Antibody recognition of a Companilactobacillus cold-shock domain

The antibody Fv covered a face of β-strands on a CSD domain-containing protein from Companilactobacillus, where exposed phenylalanines lay within a rim of charged and polar side chains. Every structure described here was computed, and every judgment about binding came from a prediction of the interface, not from a measurement.

Target sequence: MFTGKIVRFNKQRGFGFINNGDSDIFFFADSILNREDFYIQEGLEADFEVAPGYKGPQAVNITIKESEAE

Starting heavy and light chains, each numbered sequentially: VH: EVQLVQSGAEVKKPGSSVKVSCKASGYSFSYSDISWVRQAPGQGLEWMGVIIYVIDDTNYAQKFQGRVTITADESTSTAYMELSSLRSEDTAVYYCARKPYSISFTGQYWGQGTLVTVSS VL: NFMLTQPHSVSESPGKTVTISCTRSSGSFSSYGVQWYQQRPGSAPTTVIYENNKRPSGVPDRFSGSIDSSSNSASLTISGLKTEDEADYYCQSTDYSIGITVFGGGTKLTVL

Structure prediction before any mutation:
Amino acid sequence: MFTGKIVRFNKQRGFGFINNGDSDIFFFADSILNREDFYIQEGLEADFEVAPGYKGPQAVNITIKESEAE
Amino acid sequence: EVQLVQSGAEVKKPGSSVKVSCKASGYSFSYSDISWVRQAPGQGLEWMGVIIYVIDDTNYAQKFQGRVTITADESTSTAYMELSSLRSEDTAVYYCARKPYSISFTGQYWGQGTLVTVSS
Amino acid sequence: NFMLTQPHSVSESPGKTVTISCTRSSGSFSSYGVQWYQQRPGSAPTTVIYENNKRPSGVPDRFSGSIDSSSNSASLTISGLKTEDEADYYCQSTDYSIGITVFGGGTKLTVL
Repeated sequence: MFTGKIVRFNKQRGFGFINNGDSDIFFFADSILNREDFYIQEGLEADFEVAPGYKGPQAVNITIKESEAE
Repeated sequence: EVQLVQSGAEVKKPGSSVKVSCKASGYSFSYSDISWVRQAPGQGLEWMGVIIYVIDDTNYAQKFQGRVTITADESTSTAYMELSSLRSEDTAVYYCARKPYSISFTGQYWGQGTLVTVSS
Repeated sequence: NFMLTQPHSVSESPGKTVTISCTRSSGSFSSYGVQWYQQRPGSAPTTVIYENNKRPSGVPDRFSGSIDSSSNSASLTISGLKTEDEADYYCQSTDYSIGITVFGGGTKLTVL
């Protein structure tokens, strides 16, 4: 289980990247389990797992975290 | 050290196509965005498009939509840009630029440039 | 899409400070929002600022970057100007929501 911040998100194409403190990890929007509860954008914090993908690691089982300041 | 080496200068006739290559070394090619940028003589930098290789996603500047194709070959760590229906206004130096996904990203890396001259 | 507007040229004396502006026409700069490139004649561009205000290794600390959200502009500031700083400077920004990258028109810096 990892925690990171969304640093890129292309809504039209359905992909993004989460920074885990070390590198930017690719994800498909469909891997966000609670995506319907949020407007997905840069700056959101999420918990996720890393799986092997065809062209490198990707984030899966992504859960967007609610901000305590909000 | 990241190094981007581009193919050599080309002279082309109007109406033809050109395909420029950009070979990466030092880092995994699949963990990068590869962009193509051109510069006409005495002019500024003009973005042409990008490939996000990890998902085969390409996006092109509207000006070049329909004339430009960006591809990549992971087995050779080489990206390509093909520009068709060439005209004299396409005379420029064509650069590839690579943005790695690492936290130690220290900026965009640029190839040396490829001069493409379009003349009769 | 958006545009980035830079002054065509700026000049200043050695040892002084210059600021090059880059104004974005619509939308806001993101956390990866502006890069600055230096290009000397006959050479490929090189990065002097990335992610608004970060310097690559080897870039002197007299190069700095900033964002002003109220005017939707970015600035490259070069203090302690040296004659080798004479170059063209480009700002660049990307809208990652649609995958479009834009360069400013470039600014010719003359050190007199």

In the starting model, heavy CDR-H2 covered target Phe15, Phe26 and Phe28, while CDR-H3 reached target Phe17, Asp22 and Asp24. Both chains met at target Arg8. Each variant was compared with the baseline, the best design up to that point.

Mutating light serine 30 to glutamate, in CDR-L1, was expected to hurt. The serine had only grazed target Glu42, and the variant could not be placed reliably on the target. Repulsion between neighbouring carboxylates was a plausible cause.

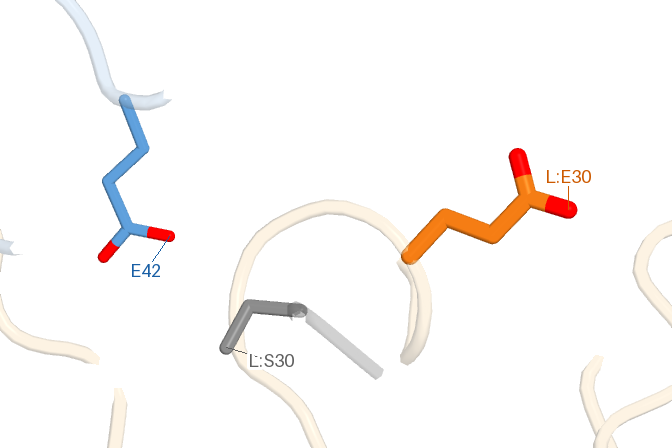
Light serine 30 to glutamate near target Glu42, with the old side chain gray, the new one orange and target residues blue. Here and below, any dashes link polar atoms that lie close in one sampled model; only those that persist from model to model count as bonds in the text.

Light serine 97 to phenylalanine, in CDR-L3, was expected to hurt badly. The serine had brushed target Phe9, Asn10 and Lys11, and the variant had no dependable binding geometry. This edge of the site may have suited a small, neutral side chain.

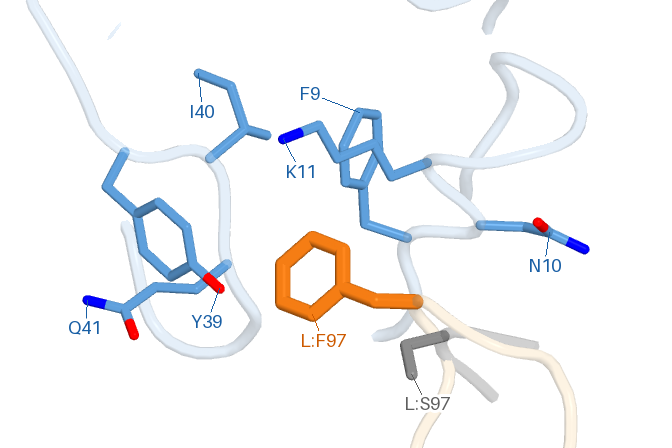
Light serine 97 to phenylalanine, with target Phe9, Asn10, Lys11, Tyr39, Ile40 and Gln41.

In CDR-H3, heavy tyrosine 101 to tryptophan was also expected to do great harm. The tyrosine had rested against target Phe17 while its backbone hydrogen-bonded to that of target Asp24. The variant's placement was uncertain, but the larger indole may have been unable to fit without disturbing that backbone pairing.

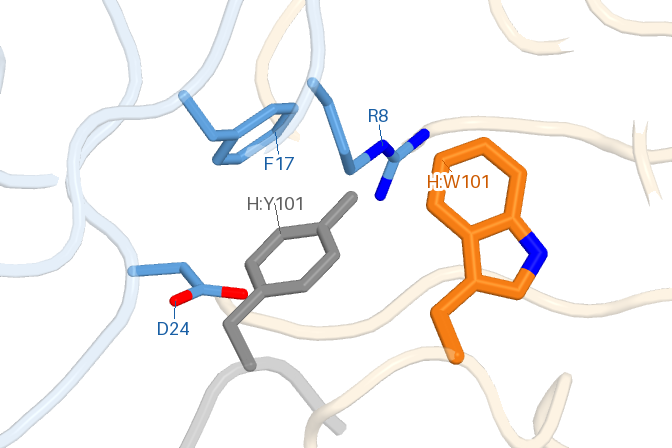
Heavy tyrosine 101 to tryptophan, overlaid on the baseline pose with target Arg8, Phe17 and Asp24.

Changing light tyrosine 32 to alanine was expected to hurt. This CDR-L1 tyrosine had lain against target Val7 and Arg8 and hydrogen-bonded to target Asp24. No trustworthy complex emerged, presumably because a methyl group could neither fill that space nor reach the carboxylate.

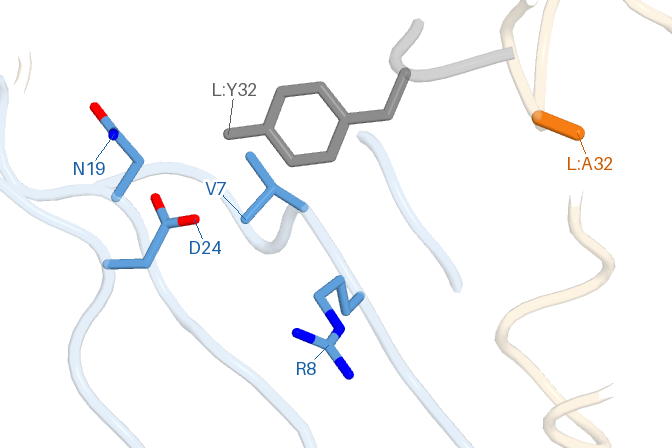
Light tyrosine 32 to alanine, overlaid on the baseline pose with target Val7, Arg8, Asn19 and Asp24.

Heavy isoleucine 103 to proline, in CDR-H3, was expected to hurt as well. The isoleucine had leaned on target Asp22, and their backbones had shared a hydrogen bond. Proline lacks an amide hydrogen and restricts the backbone, so it may have broken that bond without compensation in this baseline, although the model was too uncertain to tell.

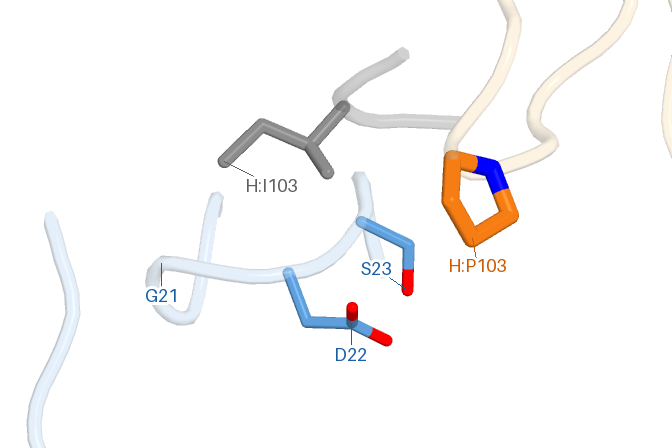
Heavy isoleucine 103 to proline, overlaid on the baseline pose with target Gly21, Asp22 and Ser23.

For heavy isoleucine 55 to leucine, the expected effect was harmful. From CDR-H2, the isoleucine had nestled among target Phe15, Phe26 and Phe28, whereas the variant found no convincing position. The two side chains are similarly hydrophobic, which suggested that the position of the branch mattered against these rings.

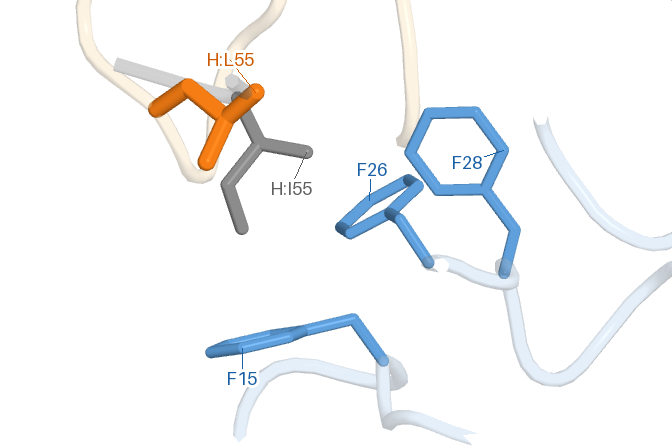
Heavy isoleucine 55 to leucine, with target Phe15, Phe26 and Phe28.

Mutating heavy isoleucine 103 to threonine was expected to hurt. Threonine retained the β-branch and the amide hydrogen but offered less nonpolar surface where isoleucine had met target Asp22. With no reliable model of the variant, the cause remained unsettled.

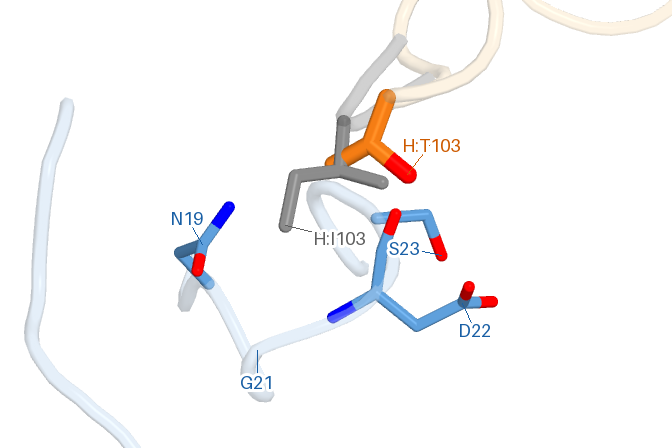
Heavy isoleucine 103 to threonine, overlaid on the baseline pose with target Asn19, Gly21, Asp22 and Ser23.

Light tyrosine 96 to glutamine, in CDR-L3, was expected to hurt severely. The ring had pressed against target Arg8, and without it the complex was poorly defined. An aromatic face makes a good partner for arginine's flat, cationic group, and a flexible amide probably could not replace it.

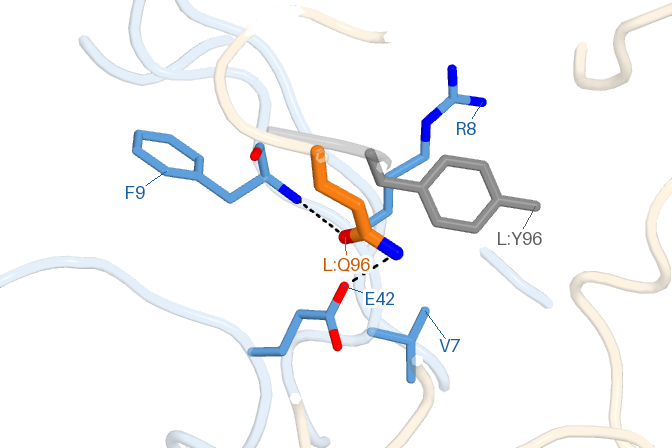
Light tyrosine 96 to glutamine, with target Val7, Arg8, Phe9 and Glu42.

Light tyrosine 32 to arginine was expected to help greatly, and this variant became the baseline. The arginine kept the contact with target Val7, gave up that with target Arg8, and replaced the hydrogen bond to target Asp24 with a salt bridge. Heavy Tyr101 also came to rest against that aspartate. Arginine seemed to supply both things that alanine had lacked: a long stem for the valine and a polar tip, now charged, for the carboxylate.

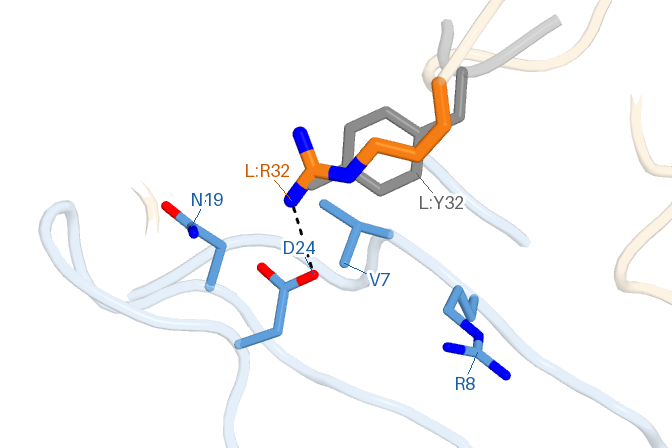
Light tyrosine 32 to arginine, with target Val7, Arg8, Asn19 and Asp24.

In CDR-H2, heavy aspartate 56 to leucine was expected to make little difference and was not kept. The aspartate, salt-bridged to target Lys55 at the start, only skimmed it in this baseline. Leucine lay against the lysine, which gained a salt bridge to heavy Glu74 in the framework. The added contacts brought no evident advantage.

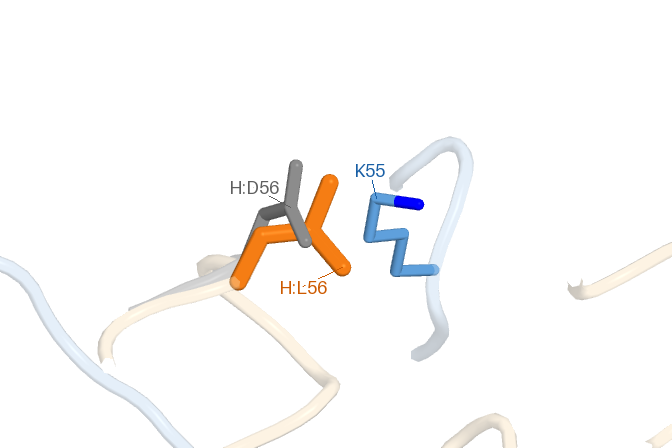
Heavy aspartate 56 to leucine, with target Lys55.

Light tyrosine 96 to phenylalanine was expected neither to help nor to hurt, so tyrosine stayed. Both rings sat against target Arg8. Together with the glutamine variant, this implied that the ring mattered and the hydroxyl was dispensable.

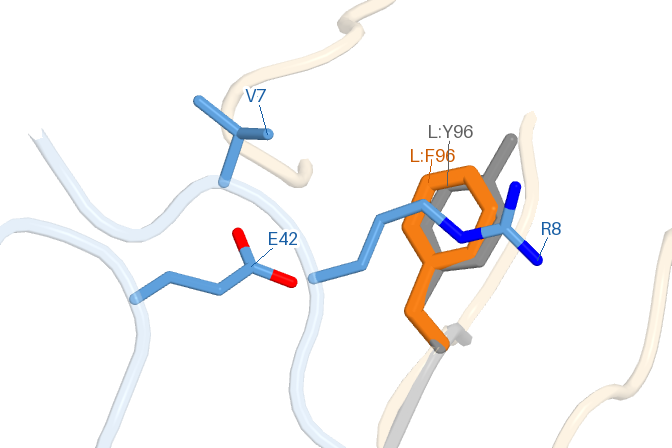
Light tyrosine 96 to phenylalanine, with target Val7, Arg8 and Glu42.

Changing heavy tyrosine 53 to proline, in CDR-H2, was expected to hurt. Tyrosine had rested on target Lys55, but proline made no lasting contact and the antibody shifted. Heavy Ser30 and Tyr31 now met the lysine, and Tyr31 hydrogen-bonded to target Gln58. However, Tyr31 lost its bonds to the backbone of target Phe26 and Pro57, and heavy Ile103 lost its backbone bond to target Asp22. A constraint in one loop had apparently unsettled two others.

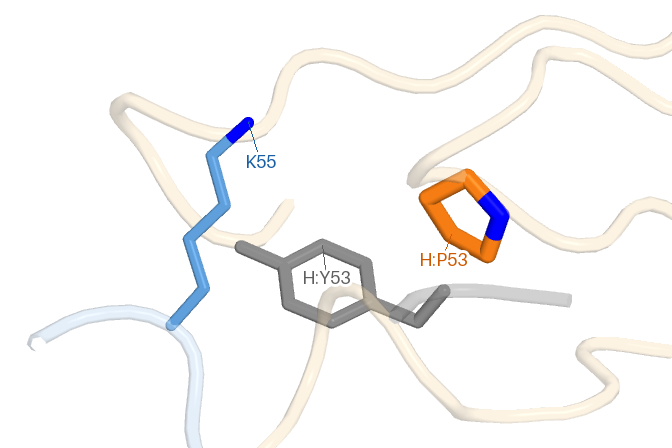
Heavy tyrosine 53 to proline, with target Lys55.

Light serine 97 to aspartate was expected to hurt greatly. Like serine, the aspartate only brushed target Phe9, Asn10 and Lys11, adding a faint contact with target Gln12. Farther away, heavy Tyr31 lost its two bonds to the target backbone, and heavy Tyr101 its packing against target Asp24. The local contacts did not explain so large an effect, though this and the phenylalanine variant both suggested little tolerance for anything bigger than serine.

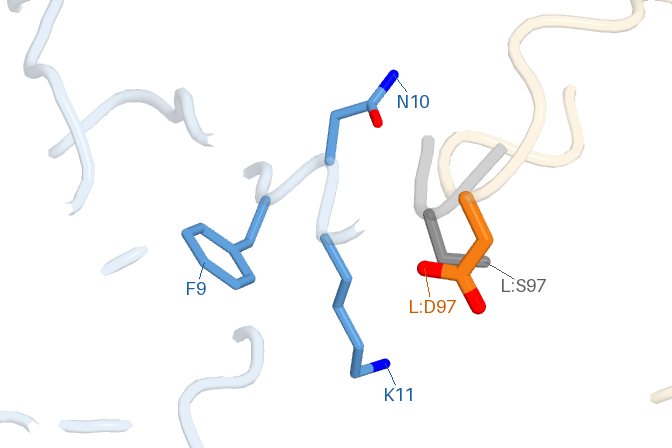
Light serine 97 to aspartate, with target Phe9, Asn10 and Lys11.

For heavy threonine 58 to arginine, in CDR-H2, the expected effect was neutral, and the baseline stood. Both residues hydrogen-bonded to target Arg13 through their backbone, which probably made the side chain unimportant.

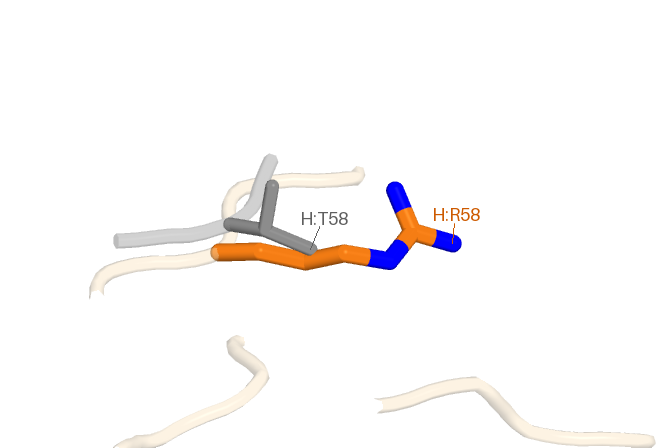
Heavy threonine 58 to arginine, with no target residue near enough to be drawn.

Heavy isoleucine 103 to proline, now in the presence of light Arg32, was expected to help and was carried forward. Proline gave up the backbone bond and close packing with target Asp22, only lightly touching it and target Ser23. Its neighbours took over: heavy Ser102 hydrogen-bonded to target Ser23, and heavy Ser104 bonded to target Asn19 and the backbone of Asp22. The same mutation had been unfavourable in the starting design, so this rearrangement may have depended on the nearby salt bridge from light Arg32 to target Asp24.

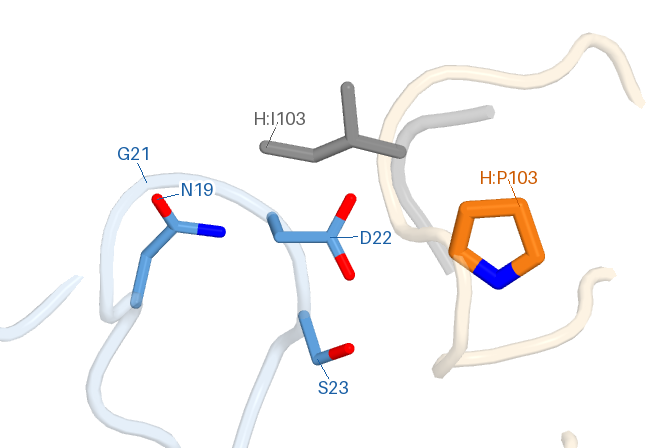
Heavy isoleucine 103 to proline, with target Asn19, Gly21, Asp22 and Ser23.

Mutating heavy tyrosine 53 to leucine was expected to help, giving a new baseline. The tyrosine's packing against target Lys55 gave way to a hydrogen bond from the leucine backbone, while heavy Ser30 moved against the lysine. In exchange, heavy Ile55 lost contact with target Phe28, and heavy Thr58 its bond to target Arg13. Leucine may have let the main chain approach the lysine without imposing proline's rigidity.

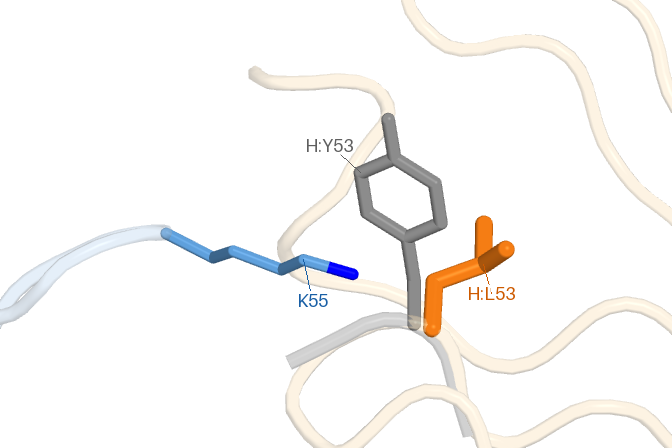
Heavy tyrosine 53 to leucine, with target Lys55.

The best design combined light Arg32 with heavy Pro103 and Leu53, and was predicted to bind far better than the start.

Its sequence: VH: EVQLVQSGAEVKKPGSSVKVSCKASGYSFSYSDISWVRQAPGQGLEWMGVIILVIDDTNYAQKFQGRVTITADESTSTAYMELSSLRSEDTAVYYCARKPYSPSFTGQYWGQGTLVTVSS VL: NFMLTQPHSVSESPGKTVTISCTRSSGSFSSRGVQWYQQRPGSAPTTVIYENNKRPSGVPDRFSGSIDSSSNSASLTISGLKTEDEADYYCQSTDYSIGITVFGGGTKLTVL

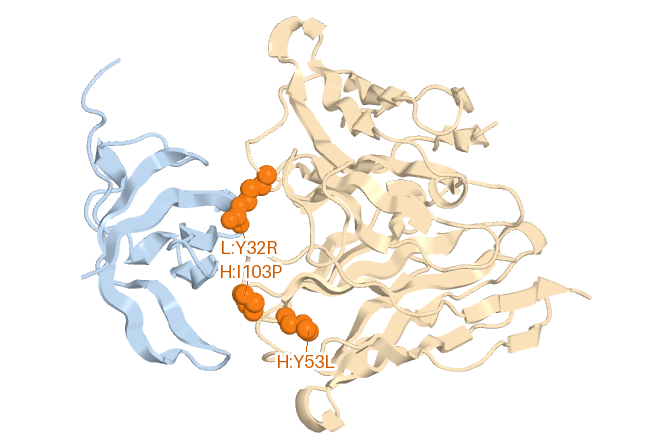
The final complex, with the target pale blue, the antibody pale orange and side chains that differ from the start as orange spheres.

The predictions favoured a binder that covered the target's phenylalanines with well-fitted hydrophobic groups: heavy Ile52, Val54 and Ile55 over target Phe15 and Phe26, and heavy Tyr101 on target Phe17. At the rim they favoured complementary charge, above all arginine at light 32 for target Asp24, alongside heavy Asp33, Asp57 and Glu74 for target Arg8, Arg13 and Lys55, respectively. Target Arg8 also called for an aromatic ring at light 96. Hydrogen bonds completed the modelled interface, from heavy Tyr31, from the backbone of a leucine at heavy 53, and from the serines flanking a proline at heavy 103, which was favoured only once light Arg32 was present.

The predictions disfavoured an acid at light 30, bulk or negative charge at light 97, truncation at light 32, proline at heavy 53, threonine at heavy 103, and even the conservative choices of leucine at heavy 55 and tryptophan at heavy 101.